# Substitutions in a minibinder against TsaE

The starting design is a 73-residue minibinder that lays its first β-strand alongside a strand of the target, TsaE, a tRNA threonylcarbamoyladenosine biosynthesis protein from Verrucomicrobiota.

Target sequence: MSILEELKAGICTGSAEETEALGARLAQALPDDVALALSGDLGSGKTTLVRGIAHGLGIRKSVTSPTYNIYTIYQGRRQLVHMDAYRLSDAHELDTLSIAEFLASPFLIAVEWPEHIPGFFEDYPCYSIELKLLEDHRHHLKLVQD

Starting binder: RLSDEERERRAVEIARRVLGVGPVGALIPNDDDPDAFVLLMRVDGRTRRVAVRIRDERVFWVDKDGNVEEIPQ

The predicted pose of the binder on its target:
């Protein structure tokens, strides 16, 4: 069974290492030139999943939530754009930042807080994952759009 | 021996001091060159590539072909 089919049913992880391993499998399964929308509250595992994706793409650099930047571009077997939209009001703010100018196929755009920029996803095929921190401290990840 | 996160912080601080603005993005290469850190800076209505050499705090414009021009301080 593919990781995408497993995610449609929902997956629980019990550690950051398991979430990273899931991300690495996801990196192998996603098609080129897509956006990945990661919804969930603080602590739900969004950045941990992106770190796993980066490892799956052969990126050796540390992946952290952008603090000073809206997006960070990493180069592995695919270009990984990691974006945190928490501080954005809408996708038009992103247009002024010229992100499309720096995209290079094959790419993957991983977006945290995607609900702040819904119009952005009209421009890219999009996979959406909901992440939750459960009461027993496990994380639940579910693919809700592909 | 700075971590990747500490290098990014230092590069942002240097670039902000020289150009007066914060970055909007970064390009992080996968090679081991510690000076290959590139920020994306919004300057004069354009987003430009800015390389920061942390060891001597020098800052450079970088074009799409990789040519560099030092930014005067």
């Amino acid at each position: 069974m593919s990781i995408l089919e497993e995610l449609k049913a929902g997956i629980c992880t019990g550690s950051a290492e398991e979430t990273e391993a899931l991300g690495a499998r996801l990196a192998q399964a996603l098609p080129d030139d897509v956006a990945l929308a990661l919804s969930g509250d603080l602590g739900s595992g969004k950045t941990t999943l992106v770190r796993g994706i980066a490892h799956g793409l052969g990126i050796r650099k540390s992946v952290t939530s952008p603090t000073y930047n809206i997006y960070t571009i990493y180069q592995g077997r695919r270009q990984l754009v990691h974006m945190d939209a928490y501080r954005l009001s809408d996708a038009h703010e992103l247009d002024t930042l010229s992100i499309a100018e720096f995209l290079a196929s094959p790419f993957l755009i991983a977006v945290e807080w995607p609900e702040h920029i819904p119009g952005f996803f009209e421009d890219y095929p999009c996979y959406s994952i909901e992440l939750k921190l459960l009461e027993d401290h496990r994380h639940h990840l579910k693919l809700v759009q592909d | 021996r700075l971590s990747d996160e500490e290098r990014e912080r230092r590069a942002v601080e240097i670039a902000r001091r020289v150009l007066g603005v914060g970055p909007v993005g970064a390009l992080i290469p996968n090679d081991d060159d510690p000076d290959a850190f590139v920020l994306l800076m919004r300057v004069d209505g354009r987003t430009r590539r800015v390389a920061v050499r942390i060891r001597d705090e020098r800052v450079f414009w970088v074009d799409k072909d990789g040519n560099v021009e030092e930014i005067p301080q």

Every structure and binding outcome here comes from prediction, and none has been measured.

Binder residues V24, A26 and I28 make backbone hydrogen bonds along target I70 to I73. The binder's first helix meets target S62, Y68 and N69, while its loop from N30 to D32 reaches target G58 to K61. From the second and third strands, binder L40, T47 and R49 gather around target F102. Each round changes the working design, meaning the best one so far.

## Round 1: D4H/L27K

Put simply, D4H/L27K is predicted to make the binder hold the target far less tightly. In the binder's helix, D4 rests against target S62 and hydrogen-bonds to its backbone, whereas histidine finds no steady partner. On the first strand, L27 lies against target I73, which lysine only grazes. Binder N30 also loses its hydrogen bonds to target G58 and R60. Either substitution could be responsible, and neither is kept.

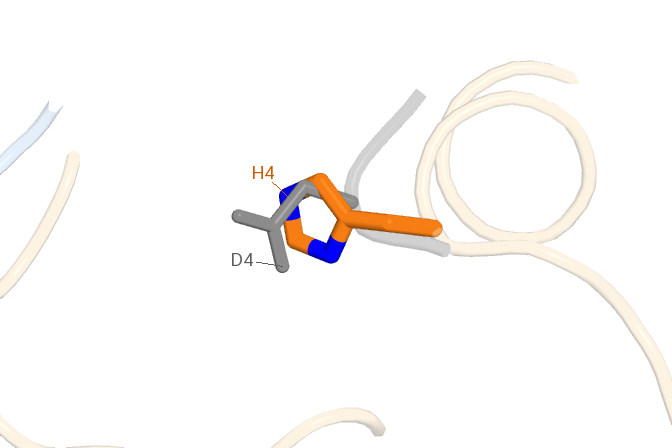
D4H with the old binder laid onto the new pose, the old side chain gray and the new one orange; target residues, blue in these close-ups, are too distant to appear. Only one of the repeated predictions is pictured each time, with dashes for its possible hydrogen bonds; only those that persist from model to model count as bonds in the text.

## Round 2: L40Y/R49Y

The L40Y/R49Y complex is modelled as much weaker than that of the working design. Binder L40 normally touches target Y71 and F102, and R49 also leans on F102. With both tyrosines present, no reliable placement of the binder emerges. Two added rings may crowd this patch, though their effects cannot be separated.

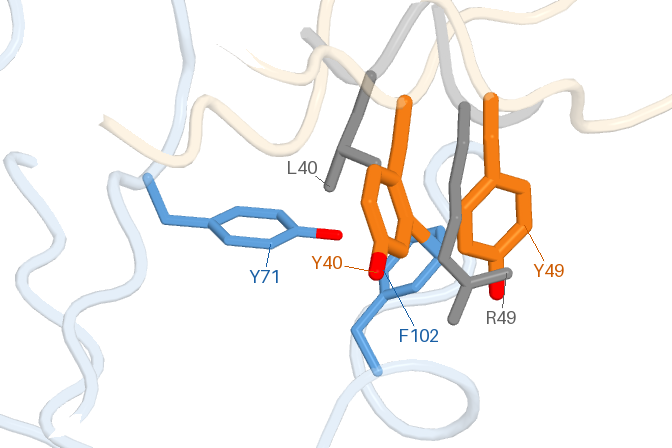
L40Y/R49Y with target Y71 and F102.

## Round 3: V24M

If V24M is introduced, the prediction is a large loss of binding. Binder V24 pairs its backbone with target I70 and Y71 and sets its side chain against L97. Methionine leaves the docking uncertain. It is still hydrophobic, so the likelier problem is shape: a long, flexible chain replaces a compact one that favors a strand.

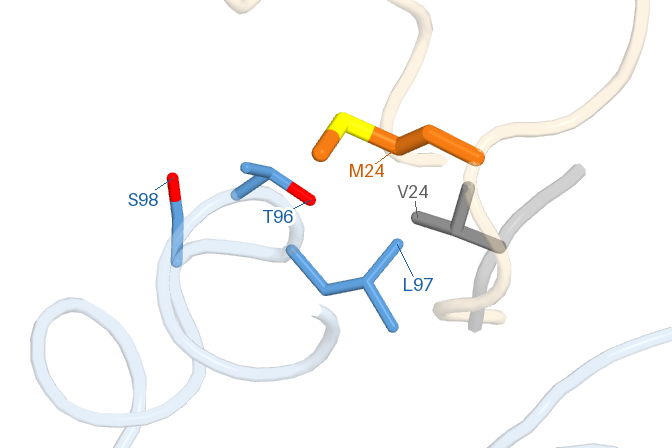
V24M with target T96, L97 and S98.

## Round 4: L27T

One would expect the L27T variant to bind far more weakly than the working design. Threonine still touches target I73, as leucine does, so the contacts alone do not explain the drop. A smaller, partly polar side chain may cover that hydrophobic residue less well, which would also fit the result with lysine here.

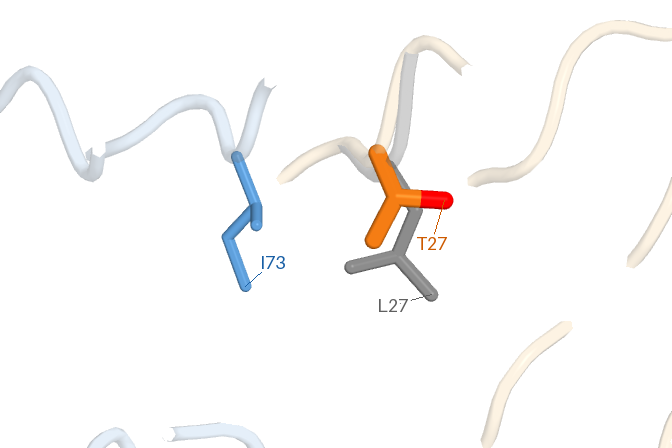
L27T beside target I73.

## Round 5: V24Y

For V24Y, the computed verdict is a severely impaired binder. Valine's strand pairing and its contact with target L97 give way to a complex that cannot be modelled with confidence. As with methionine, I suspect the side chain is too large for a spot where the two backbones must come close.

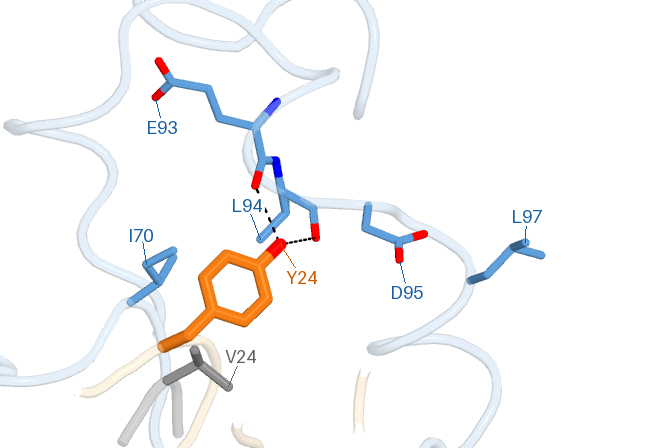
V24Y with target I70, E93, L94, D95 and L97.

## Round 6: A26G/I28V

Carrying A26G/I28V, the binder falls well below the working design in predicted binding. Both first-strand positions keep their backbone bonds, to target Y71 and I73. Valine retains isoleucine's contacts with target K61 and Y74 but misses T72, and binder D31 loses its backbone bond to K61. Glycine may also loosen the strand. The pairing evidently is not enough by itself, but I cannot divide the loss between the substitutions.

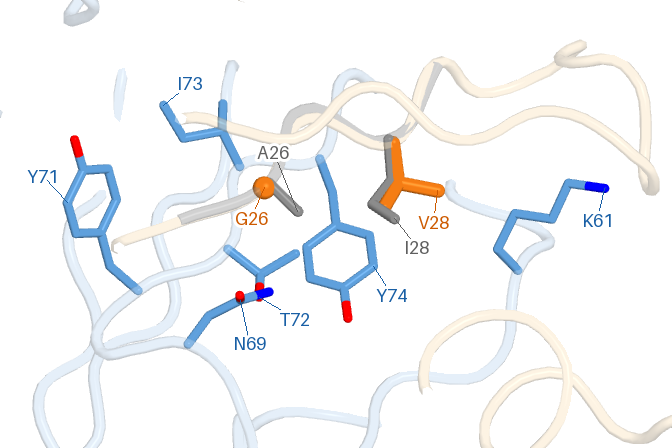
A26G/I28V with target K61, N69 and Y71 to Y74.

## Round 7: L40K

In short, L40K is predicted to loosen the binder's grip greatly. Leucine on the second strand sits against the rings of target Y71 and F102, and with lysine the binder has no dependable pose. Placing a charge in that aromatic patch is probably costly.

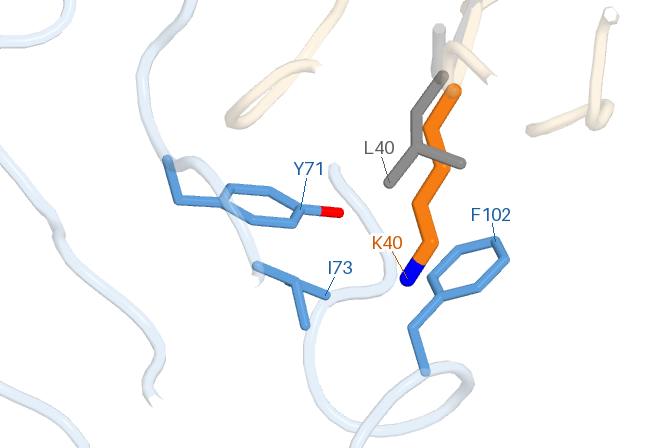
L40K laid onto the earlier design's pose, with target Y71, I73 and F102.

## Round 8: D32V/L40V

The D32V/L40V complex is computed to be weaker than the working design's. Binder D32 gives up its salt bridge with target R60, and the valine only brushes K61. V40 keeps target F102 but no longer reaches Y71. Binder L27 gains contact with F102 and T47 with S98, while N30 and D31 lose backbone bonds to the target loop. Both substitutions remove something, so neither can be singled out.

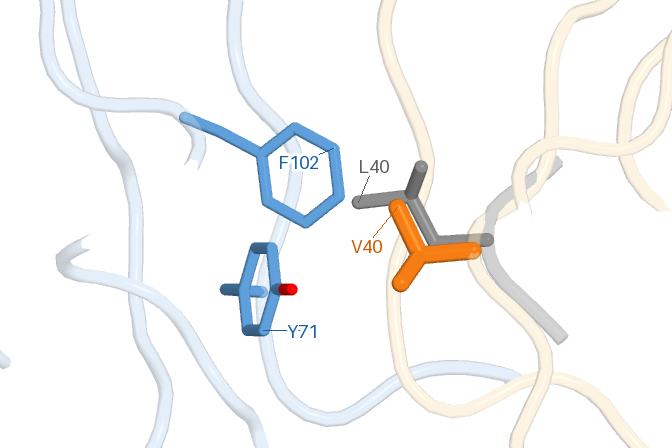
L40V with target Y71 and F102.

## Round 9: T47L

With T47L introduced, predicted binding declines. On the binder's third strand, leucine touches target F102 just as threonine does and gains no new partner. The contacts offer no clear explanation. Leucine is longer and lacks threonine's β-branch, so it may suit the strand or the available space less well.

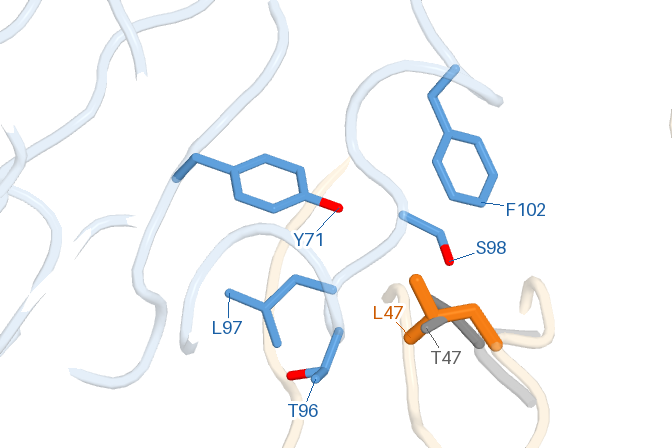
T47L with target Y71, T96, L97, S98 and F102.

## Round 10: N30W

The N30W variant should, by prediction, bind about as tightly as the working design. In the binder's loop, asparagine hydrogen-bonds with target G58 and R60 and touches I59. Tryptophan keeps the G58 bond but lies against Q75, G76 and R77. Binder I28 gains a backbone bond to Q75 and R42 settles against T96, while D31 loses its bond to K61. The gains and losses seem to cancel, and the starting sequence remains the working design.

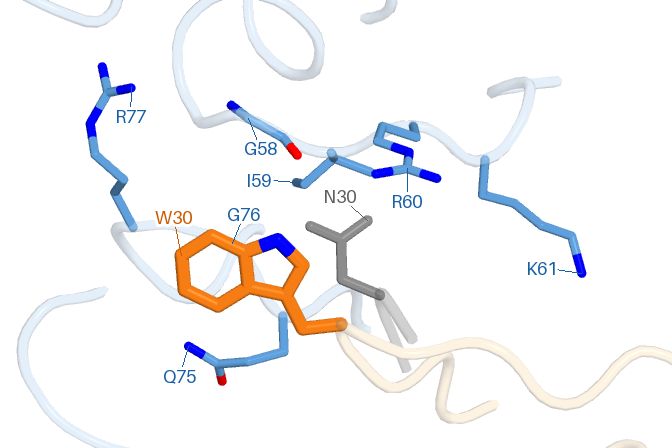
N30W with target G58 to K61 and Q75 to R77.

## Round 11: V24I/A26L

The modelled verdict on V24I/A26L is a much poorer binder. Both positions preserve the strand pairing, I24 still meets target L97, and L26 adds contact with T72. Elsewhere, binder T47 gains a hydrogen bond to target S98, but E8 loses its bond to N69 and D31 its bond to K61. The extra bulk may disturb the seating of the helix and loop, although the pair does not tell us which side chain matters.

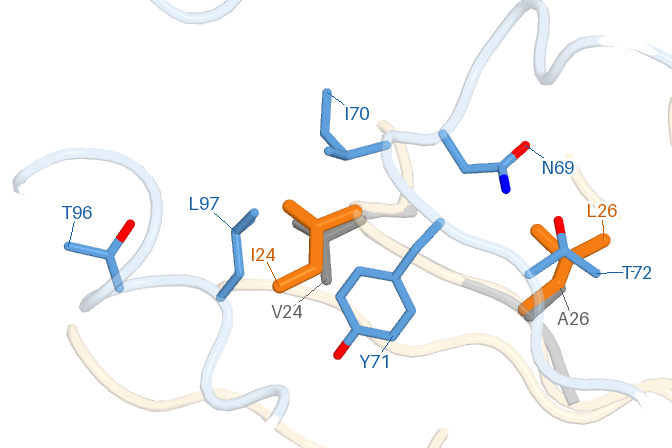
V24I/A26L with target N69 to T72, T96 and L97.

## Round 12: V24N

Bearing V24N, the binder is expected to bind far less well than the working design. No trustworthy pose remains. Asparagine is close to valine in size, so bulk cannot be the whole story here. It is polar and a poorer strand former, which suggests that pairing with target I70 and Y71 beside L97 needs a residue both compact and hydrophobic.

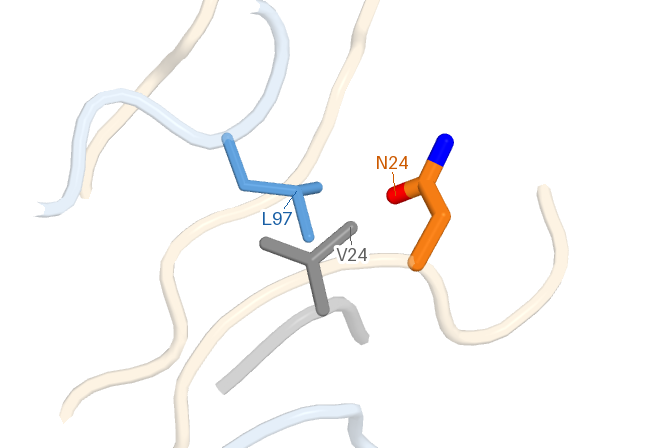
V24N beside target L97.

## Round 13: T47V

Simply stated, T47V is predicted to make the binder hold the target more tightly. Threonine touches only target F102, whereas valine lies against L97, S98 and F102. Binder L27 also reaches F102, I28 adds a backbone bond to Q75, and N30 contacts Q75 too. Valine keeps threonine's branched shape while exchanging its hydroxyl for a methyl. Given the leucine result, the gain probably comes from adding hydrophobic surface without adding length. T47V becomes the working design.

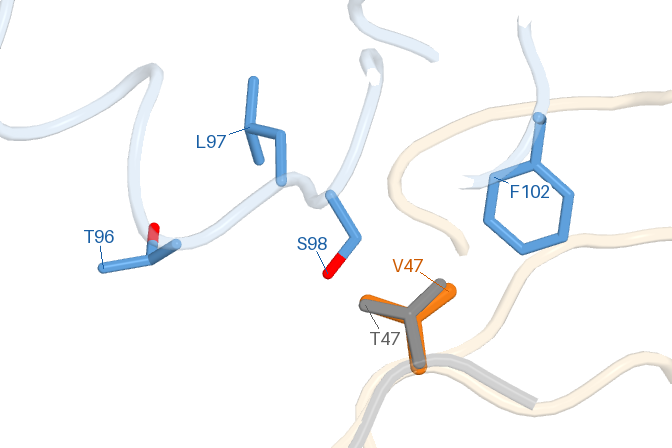
T47V with target T96, L97, S98 and F102.

## Round 14: G25P

The G25P complex is predicted to be far weaker than that of the T47V working design. Binder G25 only skims target N69 and Y71. With proline the pose shifts, and P25 takes over V24's role, pairing with I70 and Y71 and touching L97. Binder A26 now leans on Y71, L27 touches N69 and pairs with Y71, and E8 loses its bond to N69. It looks like a slip in strand register, plausibly because proline restricts the backbone and has no amide hydrogen.

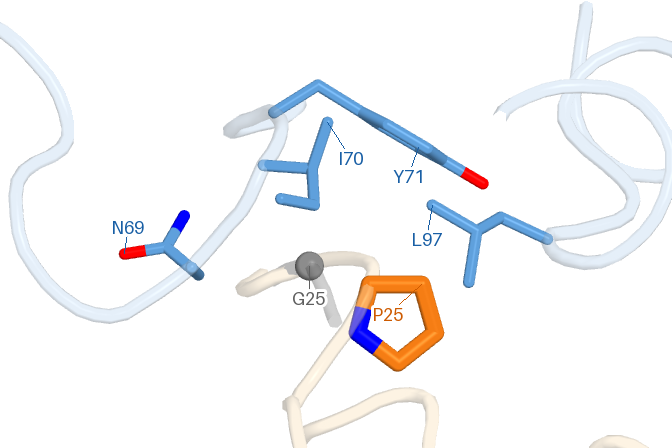
G25P with target N69, I70, Y71 and L97.

## Round 15: P29S/N30D

If P29S/N30D is introduced, modelled binding improves. In the binder's loop, serine grazes target K61, as proline does, and also Q75. Before the change, N30 hydrogen-bonds to target G58, R60 and Q75; D30 instead lies against I59 and R60 and bonds to the backbone of R60 and K61.

There are apparent costs. Binder D32 loses its salt bridge to R60, D31 its bond to K61 and L27 its contact with F102, while R7 comes near the like-charged K61. A carboxylate may suit the backbone amides of this basic loop, and serine may free the binder to present it, but neither is tested alone. Both join T47V in the working design.

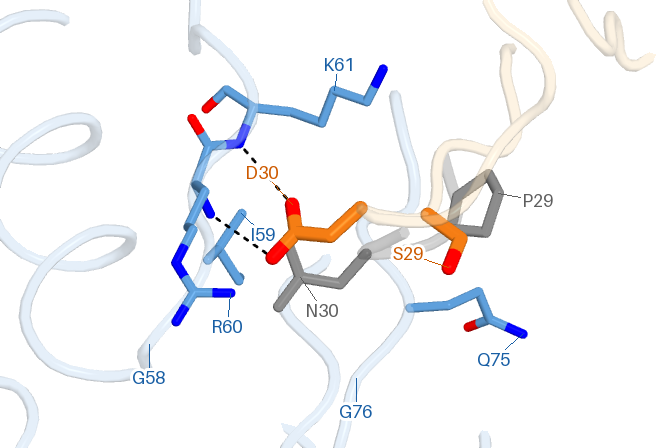
P29S/N30D with target G58 to K61, Q75 and G76.

## Round 16: P23N

One would expect P23N to weaken binding sharply relative to the working design. Binder P23, in the loop just before the first strand, makes only glancing contact with target Y68 and N69, yet with asparagine the binder's position becomes uncertain. So little contact hardly explains this. Proline's rigidity may set up the strand for pairing. The substitution is not kept.

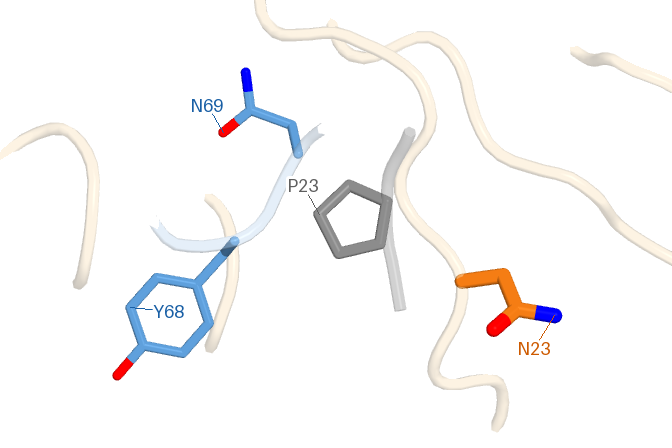
P23N with target Y68 and N69.

## The final design

The best design overall carries P29S/N30D/T47V. Its predicted binding is far better than the starting design's, and its interface is modelled with confidence.

Final binder: RLSDEERERRAVEIARRVLGVGPVGALISDDDDPDAFVLLMRVDGRVRRVAVRIRDERVFWVDKDGNVEEIPQ

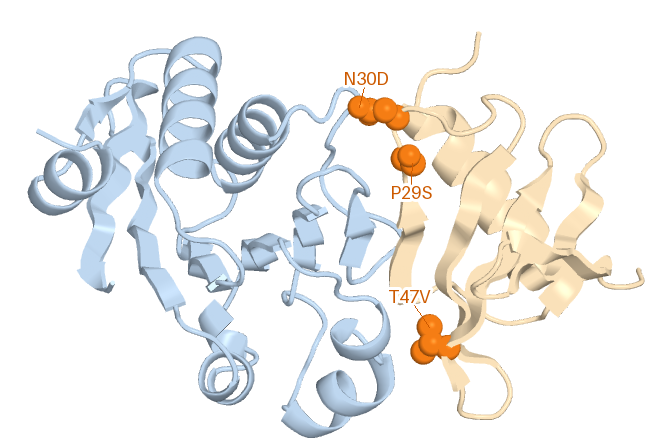
The whole final complex, with the target pale blue, the binder pale orange and side chains that differ from the start as orange spheres.

## What this target wants from a binder

The predictions favor a binder strand paired in register with target I70 to Q75. Along it, they prefer compact, hydrophobic V24 against target L97 and L27 against I73, with A26 and I28 retained, though those two were changed only in pairs. Binder P23 and G25 seem to matter for backbone shape despite their slight contacts.

Around target Y71, L97 and F102, the models favor well-fitted aliphatic side chains: leucine at binder position 40 and valine at 47. At the target's basic R60 and K61, they favor binder S29 with D30, in a loop that can also accommodate tryptophan at 30. The helix keeps D4 at target S62 and E8, R9 and V12 around Y68, although none of these was tested alone.

The predictions argue against bulky or polar residues at binder position 24, proline at 25, replacing proline 23 with asparagine, polar residues at 27, a positive charge at 40 and leucine's extra length at 47.